The starting design is a 125-residue nanobody that sits with its CDR2 and CDR3 loops across a mostly helical surface of the target, an HTH arsR-type domain-containing protein from Streptosporangiales. All the structures and binding outcomes here are predicted, and none has been measured.

The target sequence: MKDDEPYLLDDPDRLKALAHPMRRAMLTHLNVHGPATSTTLGELLGAKTGTTSYHLRQLEKYGFIEEIPERSTGRERWWRRAKVPRDLRLPTPDQVAPEDRAVLEEFHRVGYEEDRALFERFPAAYRADPGWARGSRGLARMTREELDAFYEEYIALLLRYSRPADEAPPDARPVHVRLFTLPADES

The starting nanobody: DVQLVESGGGLVQPGGSLRLSCAASGFTDRQYALGWFRQAPGKEREFIGAIDVWFDDTLYADSEQGRFTISRDNSKNTLYLQMNSLRPEDTAVYYCAKLKEDDLYFDSPEDYDYWGQGTLVTVSS

Numbering runs sequentially along each chain, with no antibody scheme. From CDR2, Asp52, Asp57 and Leu59 gather around target Tyr54, while Trp54 and Phe55 lean on target Lys16. From CDR3, Leu104 through Asp107 cover the target around His20, Lys48 and His55, and Asp102 pairs with target Arg109. That arginine also lies close to Arg30 of CDR1.

We begin in CDR2, where the predicted verdict on aspartate 57 to leucine is reduced binding. The aspartate rests against target Tyr54 and hydrogen-bonds to target Gln58. Leucine has a similar shape but cannot make that bond, which may be the trouble, although the variant gives no reliable pose to inspect. The starting design remains the parent sequence.

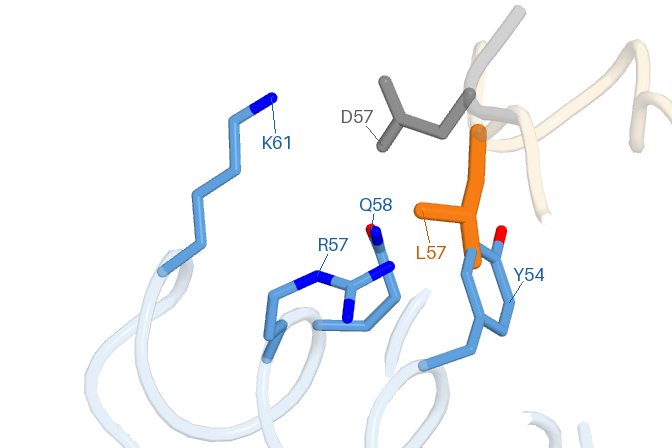
Aspartate 57 to leucine, overlaid on the parent pose, with the old side chain gray, the new one orange, and target Tyr54, Arg57, Gln58 and Lys61 blue. The close-ups each come from a single predicted structure, whose polar contacts are dashed; the discussion ignores those that don't recur across predictions.

Computed for glutamine 31 to aspartate together with aspartate 57 to alanine: weaker binding to the target. Gln31, in CDR1, only grazes target Ala19, His20 and Arg23, while alanine at 57 would give up the bond to target Gln58. The variant cannot be placed with confidence, and the cost cannot be divided between the two changes.

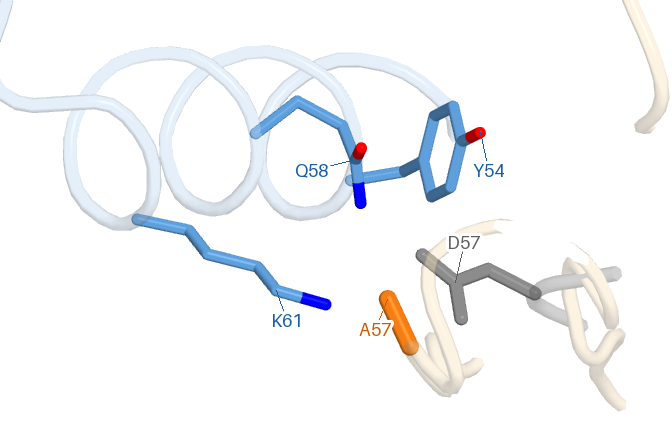
Aspartate 57 to alanine, with target Tyr54, Gln58 and Lys61.

When phenylalanine 55 is changed to histidine, the modelled complex is weaker. This CDR2 ring lies against target Lys16 and Tyr62, and the histidine variant has no dependable pose. A more polar ring is probably a poorer partner for the lysine's carbon chain and the tyrosine.

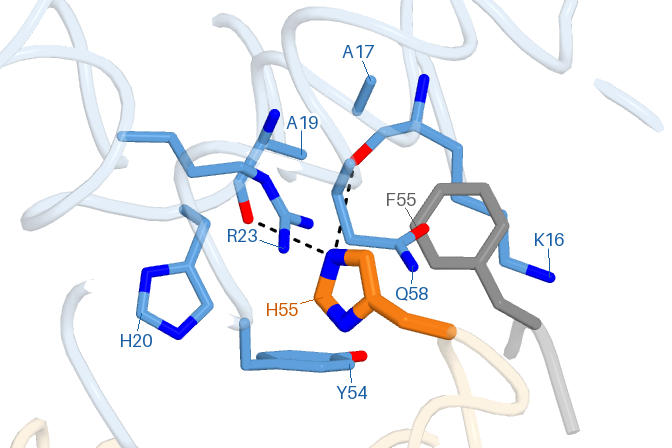
Phenylalanine 55 to histidine, among target residues including Lys16, Ala17, His20 and Arg23.

Next to the parent sequence, the tyrosine 105 to methionine variant is predicted to bind better. In CDR3, the tyrosine touches target Met22, Gly46 and Ala47 and hydrogen-bonds to the backbone of target Leu45. Methionine keeps only the Met22 and Ala47 contacts, but its neighbours gain: Leu104 now meets target His55 through packing and a backbone hydrogen bond, and Asp107 bonds to the backbone of target Gly50. A slimmer, flexible side chain may let the loop settle. This becomes the parent sequence.

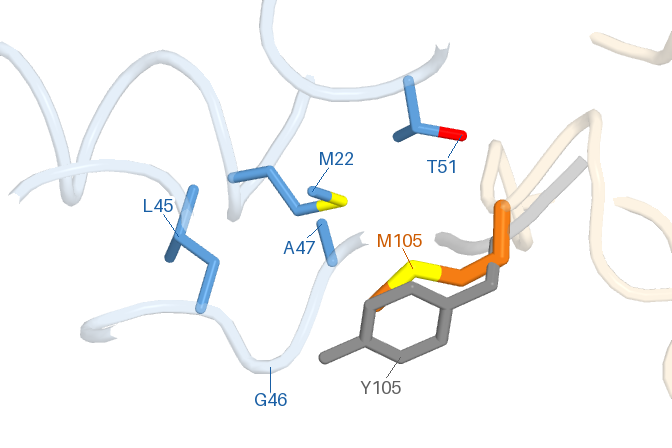
Tyrosine 105 to methionine, with target Met22, Leu45, Gly46, Ala47 and Thr51.

The computed verdict on aspartate 107 to phenylalanine is reduced binding. In the parent, this CDR3 carboxylate hydrogen-bonds to the target backbone at Gly50 and Thr51, and to the threonine's hydroxyl. Phenylalanine lies over target Lys48, Gly50 and Thr51 but makes none of those bonds, and packing apparently cannot replace them.

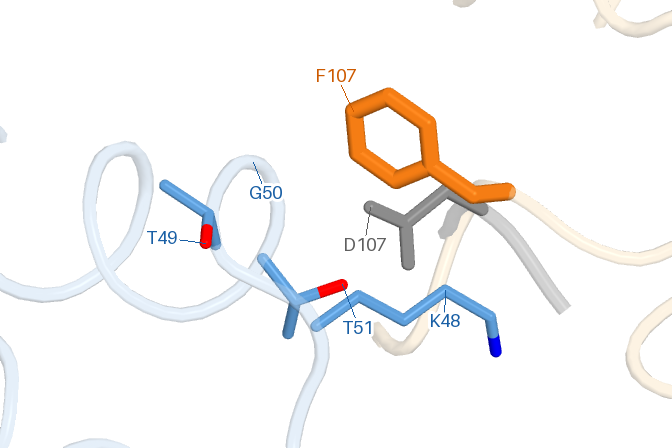
Aspartate 107 to phenylalanine, with target Lys48, Thr49, Gly50 and Thr51.

For aspartate 52 to isoleucine, the calculation gives much weaker binding. Asp52 of CDR2 both touches target Tyr54 and hydrogen-bonds to it. Isoleucine would offer the tyrosine's hydroxyl only a branched hydrocarbon. That is a plausible cause, though there is no trustworthy model of this complex to confirm it.

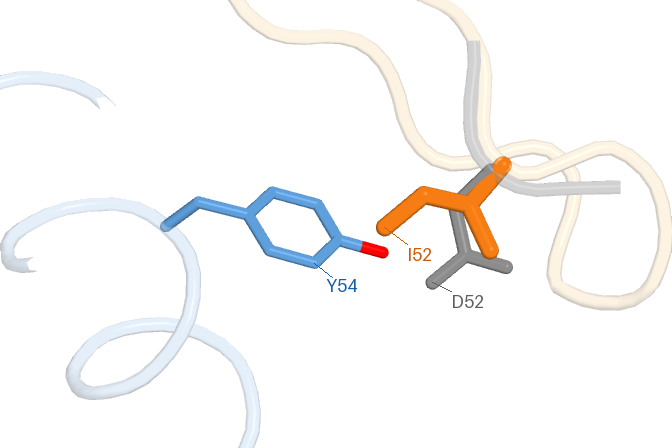
Aspartate 52 to isoleucine, overlaid on the parent pose, with target Tyr54.

When phenylalanine 106 is changed to histidine, the predicted complex is weaker. The CDR3 phenylalanine sits against target Tyr54 and His55, with its backbone bonded to target Thr51. Histidine merely brushes target Lys48 and Thr51, and the nanobody shifts. Its Arg30 finds a salt bridge to target Glu105, among other new contacts, but its Leu59 leaves target Tyr54. The tyrosine seems to favor nonpolar cover from this position.

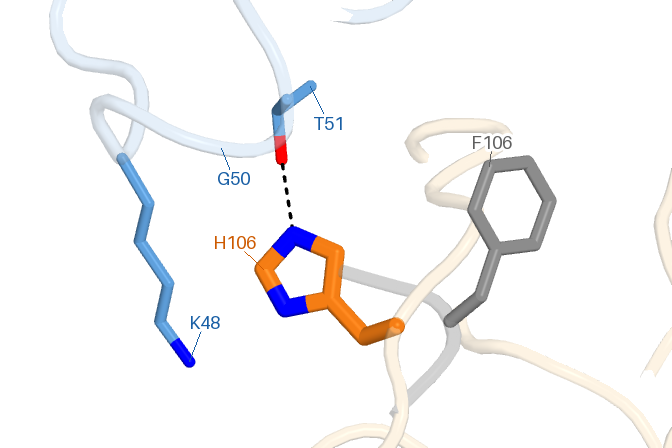
Phenylalanine 106 to histidine, with the parent overlaid on the new pose beside target Lys48, Gly50 and Thr51.

Compared with the parent sequence, the methionine 105 to glycine variant is expected to bind worse. The packing against target Met22 and Ala47 disappears, leaving a glancing contact with target Thr51. Binder Leu104 also loses target His20 and His55, although binder Ser108 gains a hydrogen bond to target Lys48. So smaller is not simply better here, and some side chain is probably needed to support the loop.

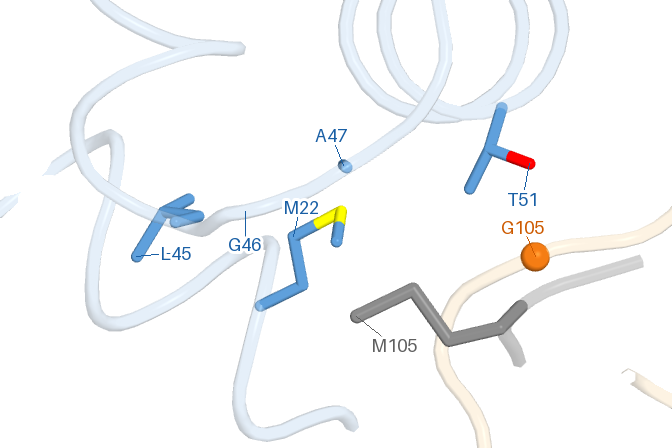
Methionine 105 to glycine, with target Met22, Leu45, Gly46, Ala47 and Thr51.

On leucine 104 to aspartate, the predicted verdict is sharply reduced binding. This CDR3 leucine nestles against target His20 and His55, and its backbone hydrogen-bonds to the latter. No convincing pose emerges with aspartate. It presumably loses nonpolar contact while paying to strip water from a charge.

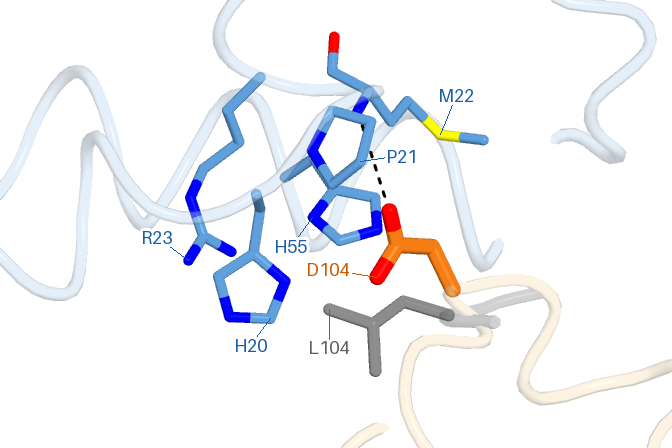
Leucine 104 to aspartate, with target His20, Pro21, Met22, Arg23 and His55.

Computed for aspartate 102 to arginine together with phenylalanine 106 to isoleucine: tighter binding. In CDR3, Asp102 forms a salt bridge with target Arg109 but sits near the like charge of target Glu106. Arginine reverses this, bridging to the glutamate and lying against both residues despite the nearby positive charge, and its backbone bonds to target His20. Binder Arg30 loses both its own bridge to that glutamate and its close approach to target Arg109.

Isoleucine, still nonpolar, keeps the contact with target Tyr54 and the backbone bond to target Thr51, but no longer reaches target His55. This step cannot tell us which change is responsible, and both go into the new parent sequence.

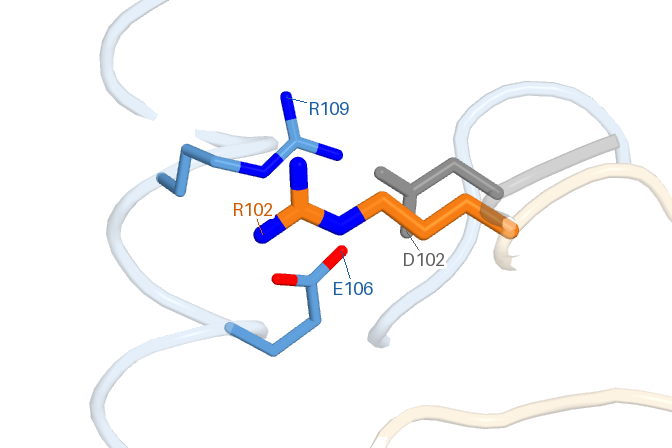
Aspartate 102 to arginine, with target Glu106 and Arg109.

When tryptophan 54 is changed to isoleucine, the modelled complex is far weaker. From CDR2, the tryptophan spans target Lys16, Ala19, Val103 and Glu106, joining two helices that are distant in sequence. Isoleucine is probably too short to do the same, and the variant has no well-defined placement.

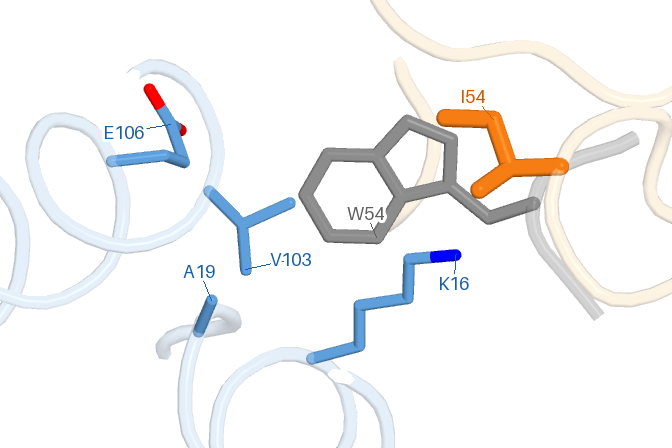
Tryptophan 54 to isoleucine, overlaid on the parent pose, with target Lys16, Ala19, Val103 and Glu106.

Beside the parent sequence, the aspartate 107 to glutamate variant is predicted to bind far worse. By now the aspartate bonds through its backbone to target Lys48 and Thr51, and through its side chain to target Gly50 and Thr51. Glutamate keeps the charge yet yields no reliable pose. One extra methylene may carry the carboxylate past its partners, which suggests that charge alone is not enough.

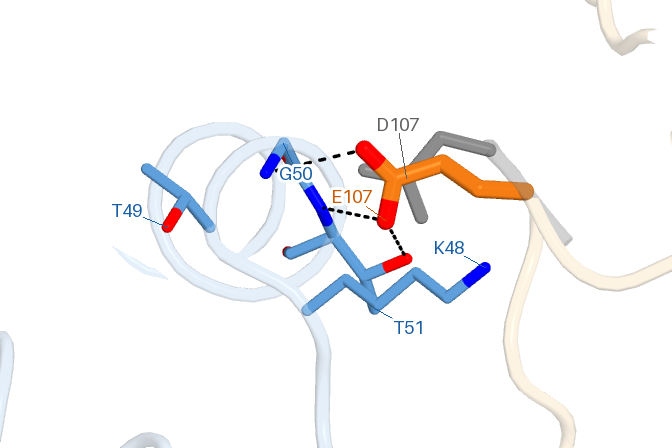
Aspartate 107 to glutamate, with target Lys48, Thr49, Gly50 and Thr51.

The modelled verdict on glutamine 31 to valine is greatly reduced binding. In this parent the glutamine hydrogen-bonds to the backbone of target Ala19, whereas valine makes no consistent contact. CDR3 rearranges too: Leu104 loses target His20 and its bond to target His55, and Arg102 stops packing against target Arg109, while new contacts form with target Pro21 and Thr51. The long, polar glutamine may help hold the wider interface in register.

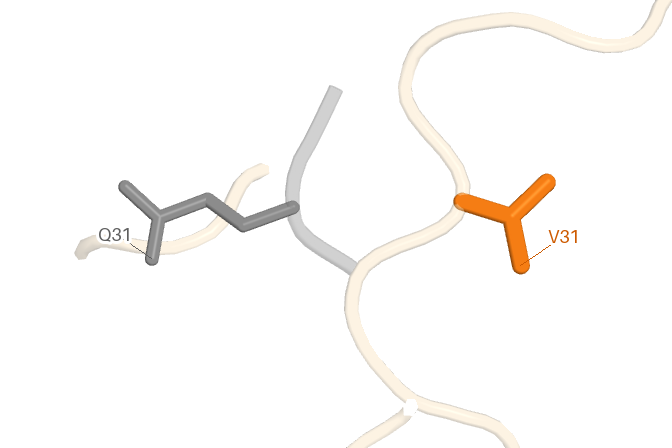
Glutamine 31 to valine, with the parent overlaid on the new pose and no target residue near enough to draw.

For phenylalanine 55 to methionine, the calculation gives much tighter binding. The ring touches target Lys16, Gln58 and Tyr62; methionine lets go of the glutamine, keeps the other two and adds target Ala17 and Arg23. Around it, binder Trp54 gains a hydrogen bond to the backbone of target Lys16, binder Gln31 gains one to target Glu106, and binder Asp57 settles against target Tyr54. Taken with the histidine result, this suggests a site that prefers a nonpolar side chain able to bend to fit. Met55 joins the parent sequence.

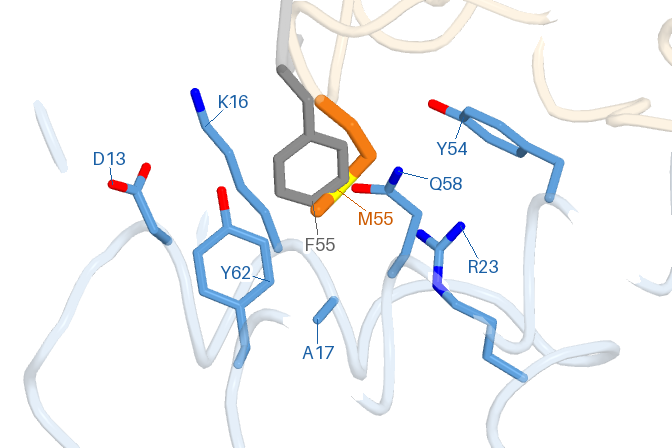
Phenylalanine 55 to methionine, among target residues including Lys16, Ala17, Arg23, Gln58 and Tyr62.

When aspartate 107 is changed to serine, the predicted complex is far weaker. The aspartate's hydrogen bonds to target Lys48, Gly50 and Thr51 are gone, and serine holds no lasting contact of its own. Some packing is gained elsewhere in CDR3, but the losses reach CDR2, where Asp57 gives up a salt bridge to target Lys61. A short, neutral hydroxyl seems unable to stand in for the carboxylate.

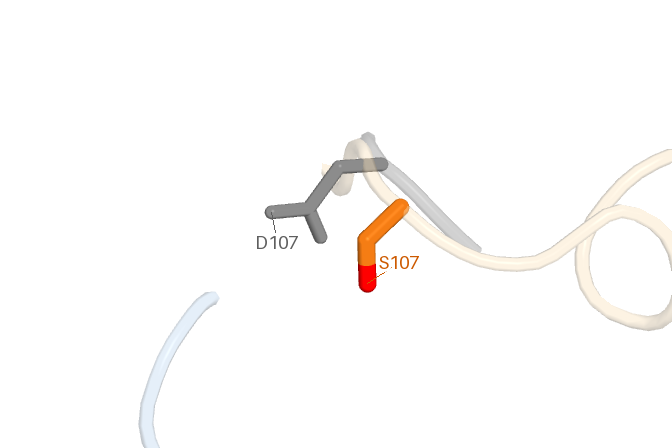
Aspartate 107 to serine, with the parent overlaid on the new pose and no target residue near enough to draw.

Next to the parent sequence, the tryptophan 54 to leucine variant is expected to bind far worse. Leucine still touches target Lys16 but loses the hydrogen bonds to it, along with the packing against target Ala19, Val103 and Glu106. Binder Gln31 also loses its bond to that glutamate, and binder Met55 leaves target Arg23. As with isoleucine, hydrophobicity without the indole's reach and NH appears insufficient.

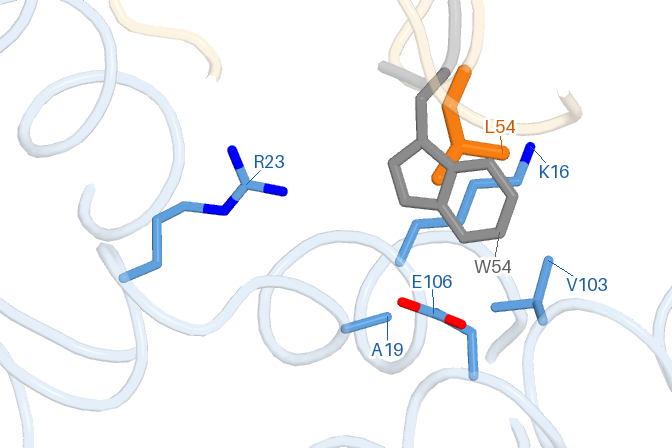
Tryptophan 54 to leucine, with target Lys16, Ala19, Arg23, Val103 and Glu106.

The best design overall therefore carries phenylalanine 55 to methionine, aspartate 102 to arginine, tyrosine 105 to methionine and phenylalanine 106 to isoleucine. It is predicted to bind far better than the start, with a confidently modelled interface.

Its sequence: DVQLVESGGGLVQPGGSLRLSCAASGFTDRQYALGWFRQAPGKEREFIGAIDVWMDDTLYADSEQGRFTISRDNSKNTLYLQMNSLRPEDTAVYYCAKLKERDLMIDSPEDYDYWGQGTLVTVSS

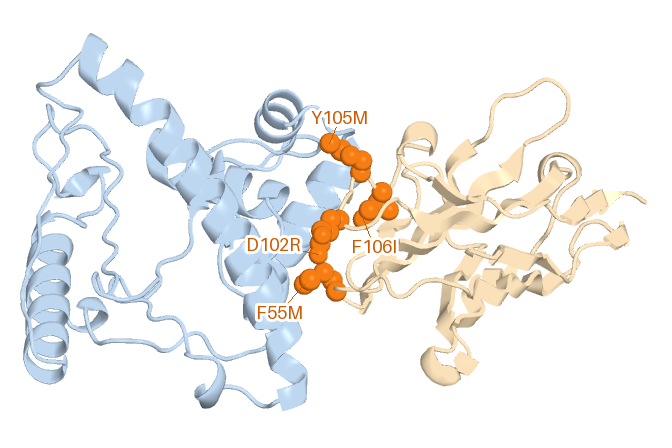
The final complex, with the target pale blue, the nanobody pale orange and the side chains that differ from the start as orange spheres.

What the predictions favor against this target is a set of precise polar anchors with adaptable nonpolar packing between them. The binder's anchors are Asp107 at target Gly50 and Thr51, Asp52 and Asp57 around target Tyr54 and Gln58, and Gln31 at target Ala19 and Glu106. For packing, the models prefer a full-sized tryptophan at binder position 54, leucine at 104 against the target's histidines, and methionine over the original aromatics at 55 and 105. Binder Arg102, facing target Glu106, and binder Ile106 are supported only as a pair.

On the binder, the predictions argue against swapping the polar anchors for hydrocarbons, putting histidine at 55 or 106 or aspartate at 104, shrinking Trp54, and stripping 105 to glycine. At 107 they favor aspartate over every replacement tried, even one as conservative as glutamate.